Q: The target is ribosome-binding factor A from Spirochaetota: MPELRLKKVETLLQQEISIMINTNKVKDPRVSTLISVFRAEVSKDLNYAKIYVSGMVEEEQIEKSVHALNHAAGFIQAMLRKRLRIKKIPRLSFFQDRSIEEGFIINKKIEGLIS

The starting minibinder is: MEEIVEIMREIIELMEKLKEDEDAADALIETLEKLLKALRKSGSFKIAALVWYMFDQYFNYYERRGALPPEIRRERERFMEELKRLEEEFRRRQ

This is the structural model for those sequences.
Amino acid sequence: MPELRLKKVETLLQQEISIMINTNKVKDPRVSTLISVFRAEVSKDLNYAKIYVSGMVEEEQIEKSVHALNHAAGFIQAMLRKRLRIKKIPRLSFFQDRSIEEGFIINKKIEGLIS
Amino acid sequence: MEEIVEIMREIIELMEKLKEDEDAADALIETLEKLLKALRKSGSFKIAALVWYMFDQYFNYYERRGALPPEIRRERERFMEELKRLEEEFRRRQ
Repeated sequence: MPELRLKKVETLLQQEISIMINTNKVKDPRVSTLISVFRAEVSKDLNYAKIYVSGMVEEEQIEKSVHALNHAAGFIQAMLRKRLRIKKIPRLSFFQDRSIEEGFIINKKIEGLIS
Repeated sequence: MEEIVEIMREIIELMEKLKEDEDAADALIETLEKLLKALRKSGSFKIAALVWYMFDQYFNYYERRGALPPEIRRERERFMEELKRLEEEFRRRQ
């Protein structure tokens, strides 16, 4: 099932990239360690992924972090190849996730995980 | 916010040490309680939800790697339930 495989890859990317950021493996001072991946969208051919981030920082710091993460995208992809036992790691693009500021997505995600 | 951020950084470091440092589990349990106290002071459902989401990812990551001691697994359930309770309580007040 391609859709189930895509969801597994999206989940792994969310967890691994978040841990990488939170444990300061990216090593760019513009990237706050309190930013996490809240959503990952992976193309069906696994060539490309959109990575949406937010965190416990001011919007200006999120914007700086996104910019720095995009500059480090190749490095992050290479680290993911070492950390994950999947054959193909997509090329990464990083975006700000605004859903936390609205409250809707976080509330729905918590409800979905518990029910 | 500055207090919560500092506590989160301490927790991140402790979680990385769980396999190597036998004292890290006890220190983590103490620091998780400190975080809950700081979150109660904040009253912010947004911060509580962010913390819940981040810890869901952390605990799942370390569990998948076999790095969660039994005492942390039991504390995880209580900690995650308390975060959910705080988020709901703060949201109702907003």

A: Every structure and binding outcome here is a computed prediction, with nothing measured experimentally.

Q: Binder Arg91 grazes target Gly103 and Asn107. Which way would Arg91 to Lys move binding?

A: Neither way, the predictions say. Lysine keeps the charge and a slight contact with Asn107. The starting design remains the template for further mutations.

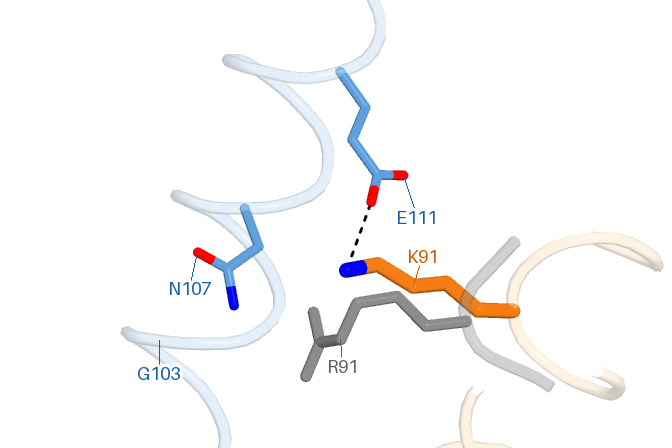
Arg91 to Lys near target Gly103 and Asn107, with the old side chain gray, the new one orange and target residues blue. Here and below, any dashes link polar atoms that lie close in one sampled model; the description keeps to bonds found in a majority of the models.

Q: Binder Ile12 rests against target Asn22, while binder Tyr53 hydrogen-bonds to target Gln14 and the Phe38 backbone and contacts Phe38 and Lys109. Do Ile12 to Phe and Tyr53 to Val make a better binder?

A: No, candidate and template are predicted to be on par, so neither mutation is kept. Phe12 only brushes target Leu34, Val53 retains just the Phe38 packing, and binder Tyr58 loses its hydrogen bond to Asn22.

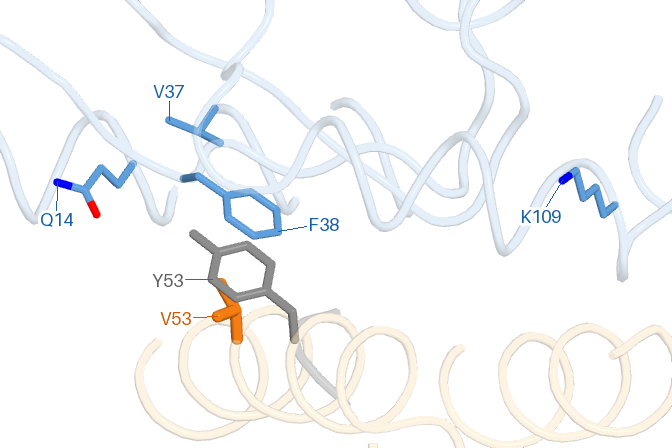
Tyr53 to Val beside target Gln14, Phe38 and Lys109.

Q: Binder Met54 lies against target Leu34. Is Met54 to Ile predicted to bind more strongly?

A: No, far more weakly, and it is dropped. No reliable complex emerges, so the cause is uncertain; branched isoleucine may fit poorly where flexible methionine can adapt.

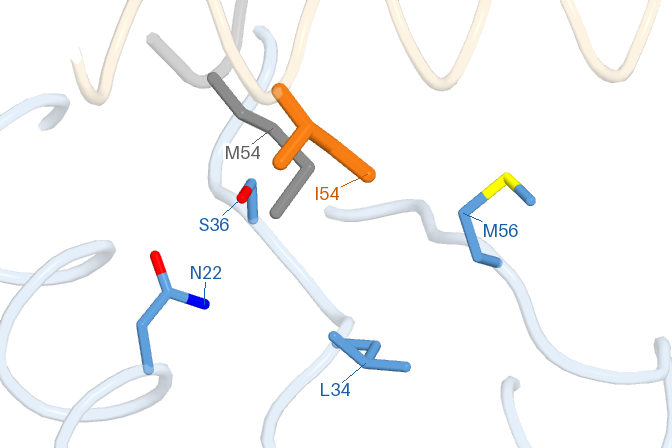
Met54 to Ile among target Asn22, Leu34, Ser36 and Met56.

Q: Binder Val5 also touches target Leu34. What does Val5 to Tyr do to complex formation?

A: It is predicted to leave it unaffected. Tyrosine keeps Leu34 and reaches target Met56, hydrogen-bonding to its backbone, yet the extra contacts bring no evident gain. Val5 stays.

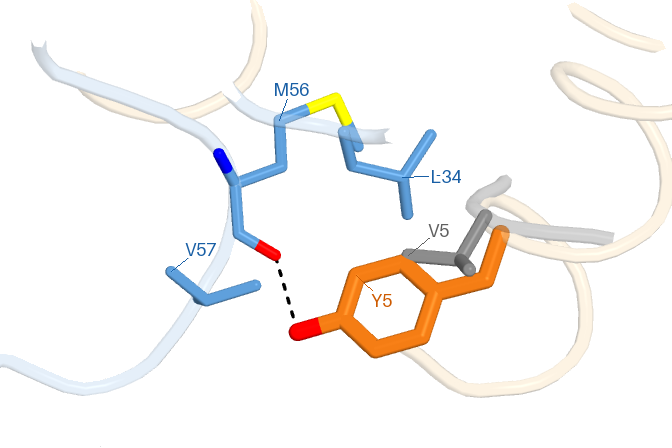
Val5 to Tyr beside target Leu34 and Met56.

Q: Binder Lys46 skims target Ile100 and Glu101. Characterise the outcome of Lys46 to Ala.

A: Impaired predicted binding, so Lys46 stays. The modelled complex is too uncertain to interpret, though losing a positive charge near Glu101 could matter.

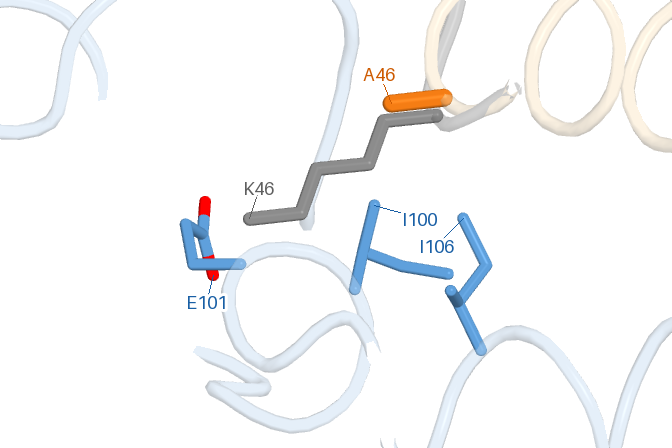
Lys46 to Ala near target Ile100 and Glu101.

Q: Where does Tyr53 to Val stand alone, given tyrosine's contacts with target Gln14, Phe38 and Lys109?

A: Ahead in predicted binding, and it becomes the template. Valine gives up both hydrogen bonds but still meets Phe38, suggesting that a compact hydrophobic group suits this spot. Phe12 probably masked the benefit earlier.

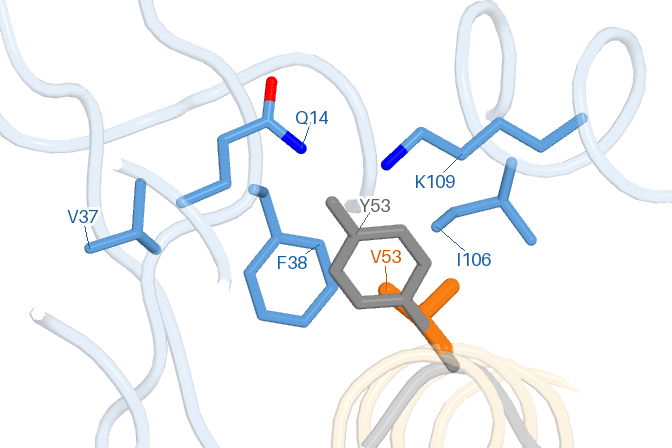
Tyr53 to Val among target Gln14, Phe38 and Lys109.

Q: Binder Glu88 has no lasting target contact. Which way would Glu88 to Met move binding?

A: Predicted binding stays put, as does the template. Methionine finds no steady partner either.

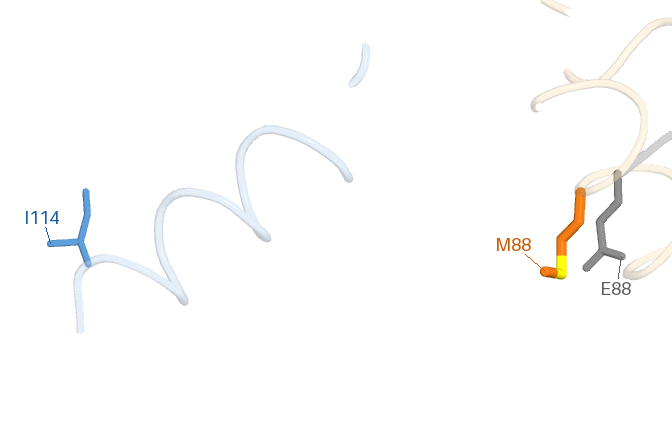
Glu88 to Met with target Ile114.

Q: Binder Arg64 touches target Leu12, hydrogen-bonds to Gln15 and forms a salt bridge with Glu16. Does Arg64 to Leu give a better binder?

A: No, a poorer one in the predictions, and it is discarded. Leucine merely grazes Gln15 and cannot supply either polar interaction, which likely explains the loss.

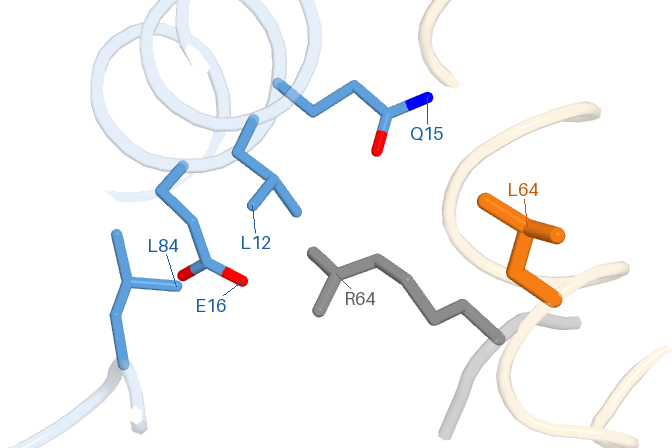
Arg64 to Leu facing target Leu12, Gln15 and Glu16.

Q: Binder Arg91 now just brushes target Asn107. Is Arg91 to Ala predicted to bind more strongly?

A: No, comparably, and it is not kept. Alanine has no steady contact, and binder Met54 and Lys84 lose target Leu34 and Ile110 respectively. Position 91 seems tolerant.

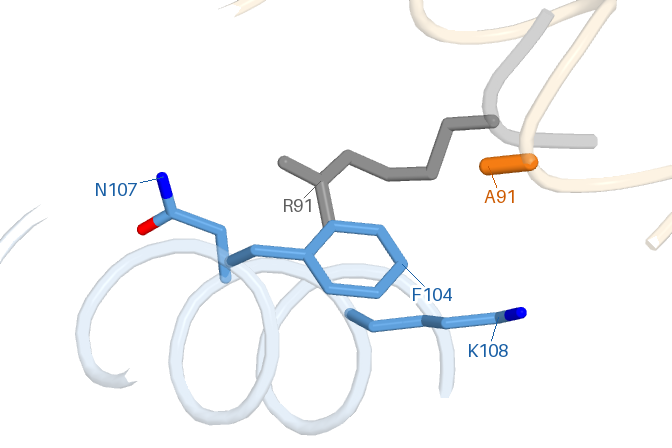
Arg91 to Ala near target Phe104 and Asn107.

Q: Binder Asn60 lightly touches target Gln15. How does Asn60 to Gly affect complex formation?

A: It is predicted to favour it greatly, giving a new template. Glycine still only skims Gln15, while binder Gln57 gains contact with target Gln14. That hardly explains so large a gain, though removing the side chain may let the helix settle closer.

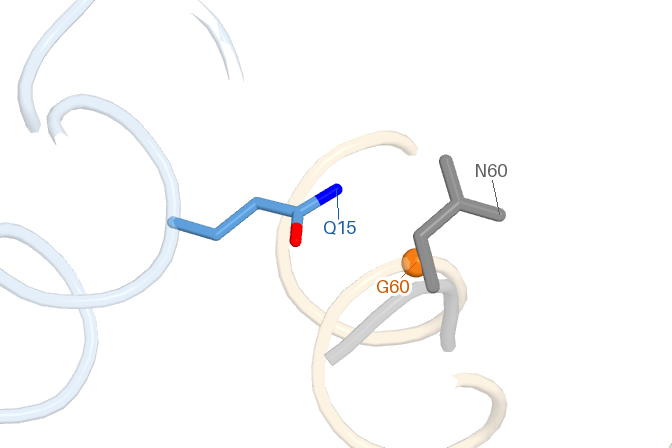
Asn60 to Gly opposite target Gln15.

Q: Binder Val51 contacts target Met56, and binder Tyr62 contacts target Ile19. Characterise Val51 to Ile with Tyr62 to Leu.

A: Impaired predicted binding, so both are dropped. Ile51 hardly reaches Met56, Leu62 leaves Ile19, and binder Met54 loses Met56, although binder Val53 gains target Ile105. Thinner hydrophobic packing is a plausible cause, and either mutation could be responsible.

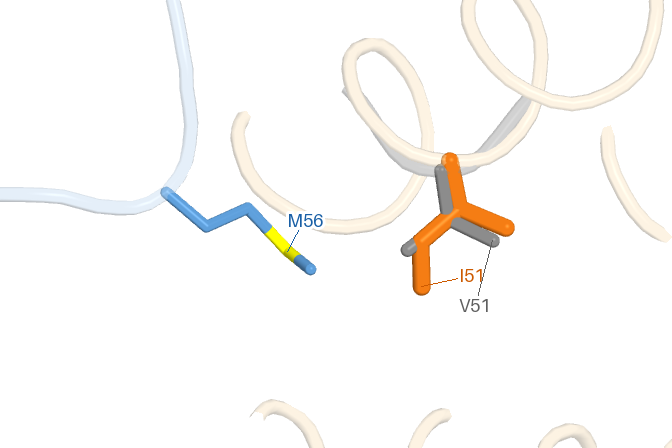
Val51 to Ile beside target Met56.

Q: Binder Gln57 touches target Gln14 and hydrogen-bonds to the Val37 backbone. Where does Gln57 to Asn stand?

A: Ahead, by prediction, and it is the next template. Asparagine keeps the backbone bond, adds hydrogen bonds to target Ser18 and Ser36, and lies against Gln15 and Ser18. The shorter amide seems to fit this polar site better. Elsewhere, binder Leu50, Val53 and Arg91 gain contacts.

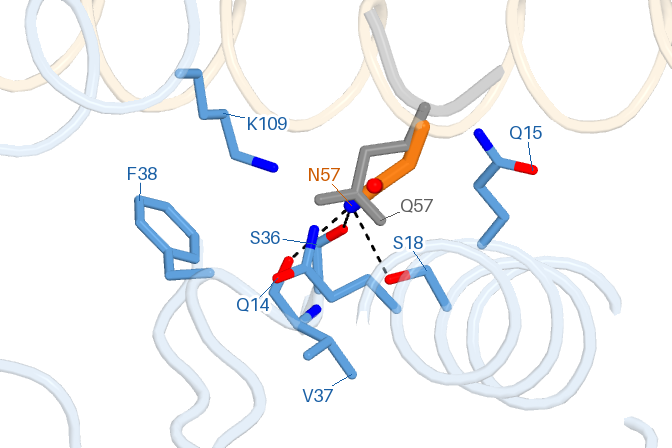
Gln57 to Asn among target Ser18, Ser36 and Val37.

Q: Binder Met54 now touches target Leu34 and Met56. Which way would Met54 to Gln move binding?

A: Downward in the predictions, so the template holds. Glutamine only grazes those residues and target Ser36, apparently giving up hydrophobic packing without earning a hydrogen bond.

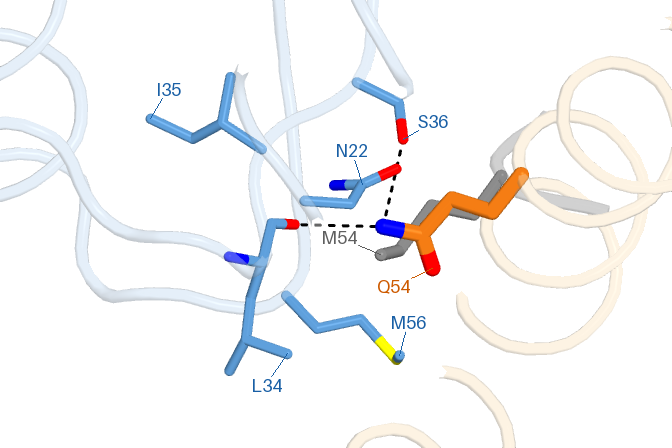
Met54 to Gln near target Leu34, Ser36 and Met56.

Q: Binder Ile12 still rests against target Asn22. Does Ile12 to Phe alone make a better binder?

A: No, it is predicted to be poorer and is set aside. The ring finds no stable contact, and binder Tyr58 again loses its bond to Asn22, suggesting that the bulk disturbs this patch.

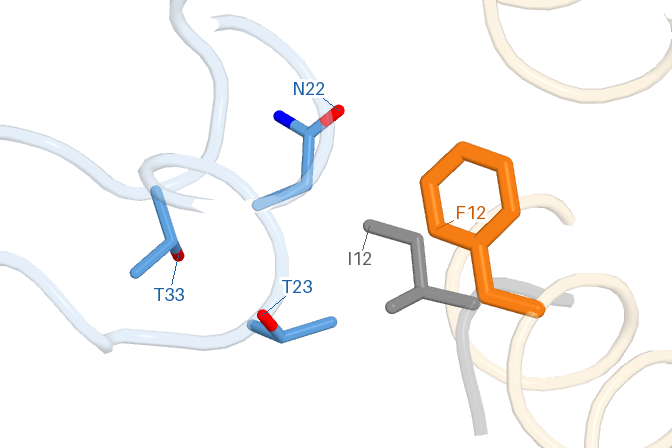
Ile12 to Phe near target Asn22 and Thr23.

Q: Binder Ala38 has no steady target contact, while binder Met54 meets target Leu34 and Met56. Is Ala38 to Val with Met54 to Gln predicted to bind more strongly?

A: No, more weakly, and neither is kept. Val38 stays off the target, Gln54 contacts target Ser36 without a hydrogen bond, and binder Ile12 loses Asn22. The result resembles Gln54 alone.

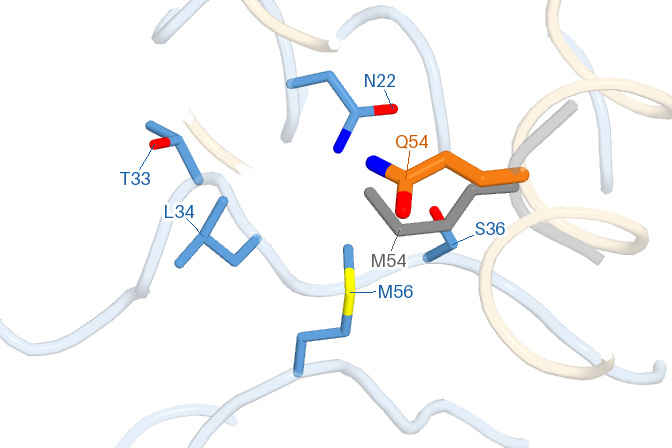
Met54 to Gln beside target Leu34, Ser36 and Met56.

Q: Binder Leu50 touches target Phe38, Ser54, Gly55, Met56 and Ile100; binder Trp52 touches target Ile106 and Lys109. How do Leu50 to Ile and Trp52 to Leu affect complex formation?

A: No change is predicted, and the template stands. Ile50 retains Phe38, Gly55 and Met56, while Leu52 only brushes target Ile110. A new hydrogen bond from binder Asn57 to target Gln14 may help offset the lost packing.

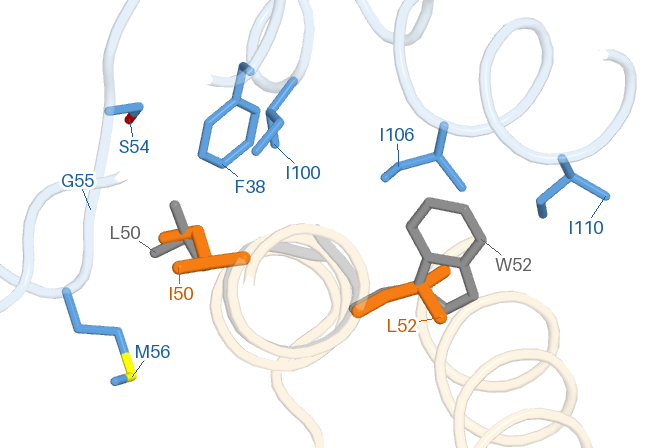
Leu50 to Ile and Trp52 to Leu with target Phe38, Met56, Ile100, Ile106 and Ile110.

Q: Binder Arg65 forms a salt bridge with target Glu16. Characterise Arg65 to His.

A: Unchanged predicted binding, so Arg65 stays. Histidine hydrogen-bonds to Glu16, which may be an adequate substitute, although binder Tyr58 and Arg91 lose hydrogen bonds.

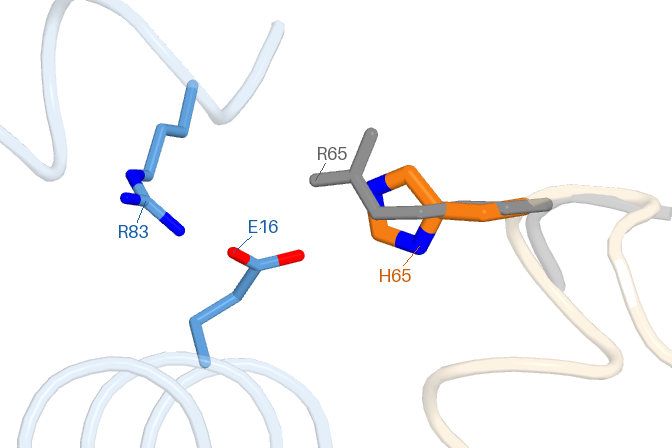
Arg65 to His near target Glu16 and Arg83.

Q: Binder Met54 contacts target Leu34 and Met56; binder Tyr58 contacts target Ile19 and Asn22, hydrogen-bonding to the latter. Where does Met54 to Gln with Tyr58 to Asn stand?

A: Ahead in predicted binding, and both enter the template. Gln54 now hydrogen-bonds to target Asn22 and Ser36, while Asn58 keeps Ile19 and the Asn22 bond. Binder Val5 and Ile47 pick up Met56, though binder Asp56 loses a salt bridge to target Lys109. Removing the ring may give Gln54 the room it lacked before, but without Asn58 tested alone, the credit belongs to the pair.

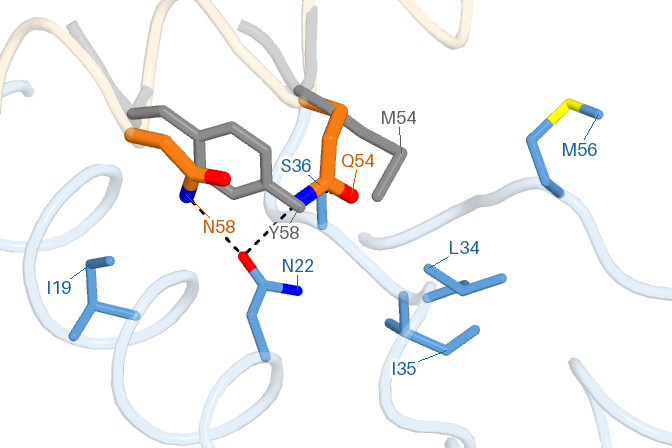
Met54 to Gln and Tyr58 to Asn among target Ile19, Asn22 and Ser36.

Q: Binder Glu16 touches target Thr23, and binder Arg64 engages target Leu12, Gln15 and Glu16. Which way would Glu16 to Lys with Arg64 to Lys move binding?

A: Downward, by prediction, so neither is kept. Lys16 retains Thr23, and Lys64 retains Leu12 and Gln15 but loses the salt bridge. Binder Gln54 also loses both hydrogen bonds, and binder Arg65 approaches the like charge of target Arg83. Any of these could contribute, and the two mutations cannot be separated.

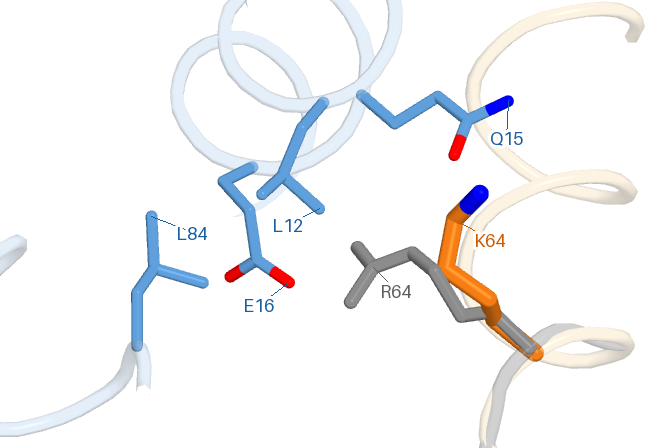
Arg64 to Lys facing target Leu12, Gln15 and Glu16.

Q: Which design is best overall?

A: The one carrying Tyr53 to Val, Met54 to Gln, Gln57 to Asn, Tyr58 to Asn and Asn60 to Gly, predicted to bind far better than the start: MEEIVEIMREIIELMEKLKEDEDAADALIETLEKLLKALRKSGSFKIAALVWVQFDNNFGYYERRGALPPEIRRERERFMEELKRLEEEFRRRQ

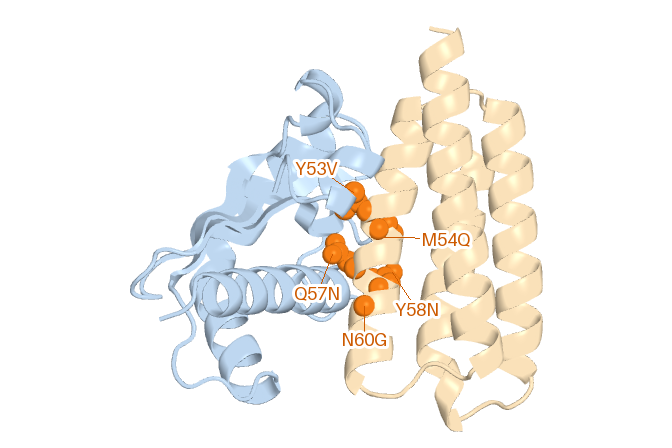
The final complex, with the target pale blue, the binder pale orange and side chains that differ from the start as orange spheres.

Q: What does this target want from a binder?

A: The predictions favour an interface carried mainly by the binder's third helix. Hydrophobic side chains at binder positions 50 and 53, the latter compact, cover target Phe38, while position 50 and the first helix surround target Met56. Binder amides at 54, 57 and 58 hydrogen-bond to target Ser18, Asn22, Ser36 and the Val37 backbone. Glycine is favoured at binder position 60, along with Arg64 pairing with target Glu16.

The predictions disfavour binder Phe12, Ala46, Ile54 and Leu64, and Gln54 while Tyr58 remains. The pairs Ile51 with Leu62 and Lys16 with Lys64 are also best avoided. Extra contacts alone promise little: a shorter side chain that fits can outperform a larger one that touches more.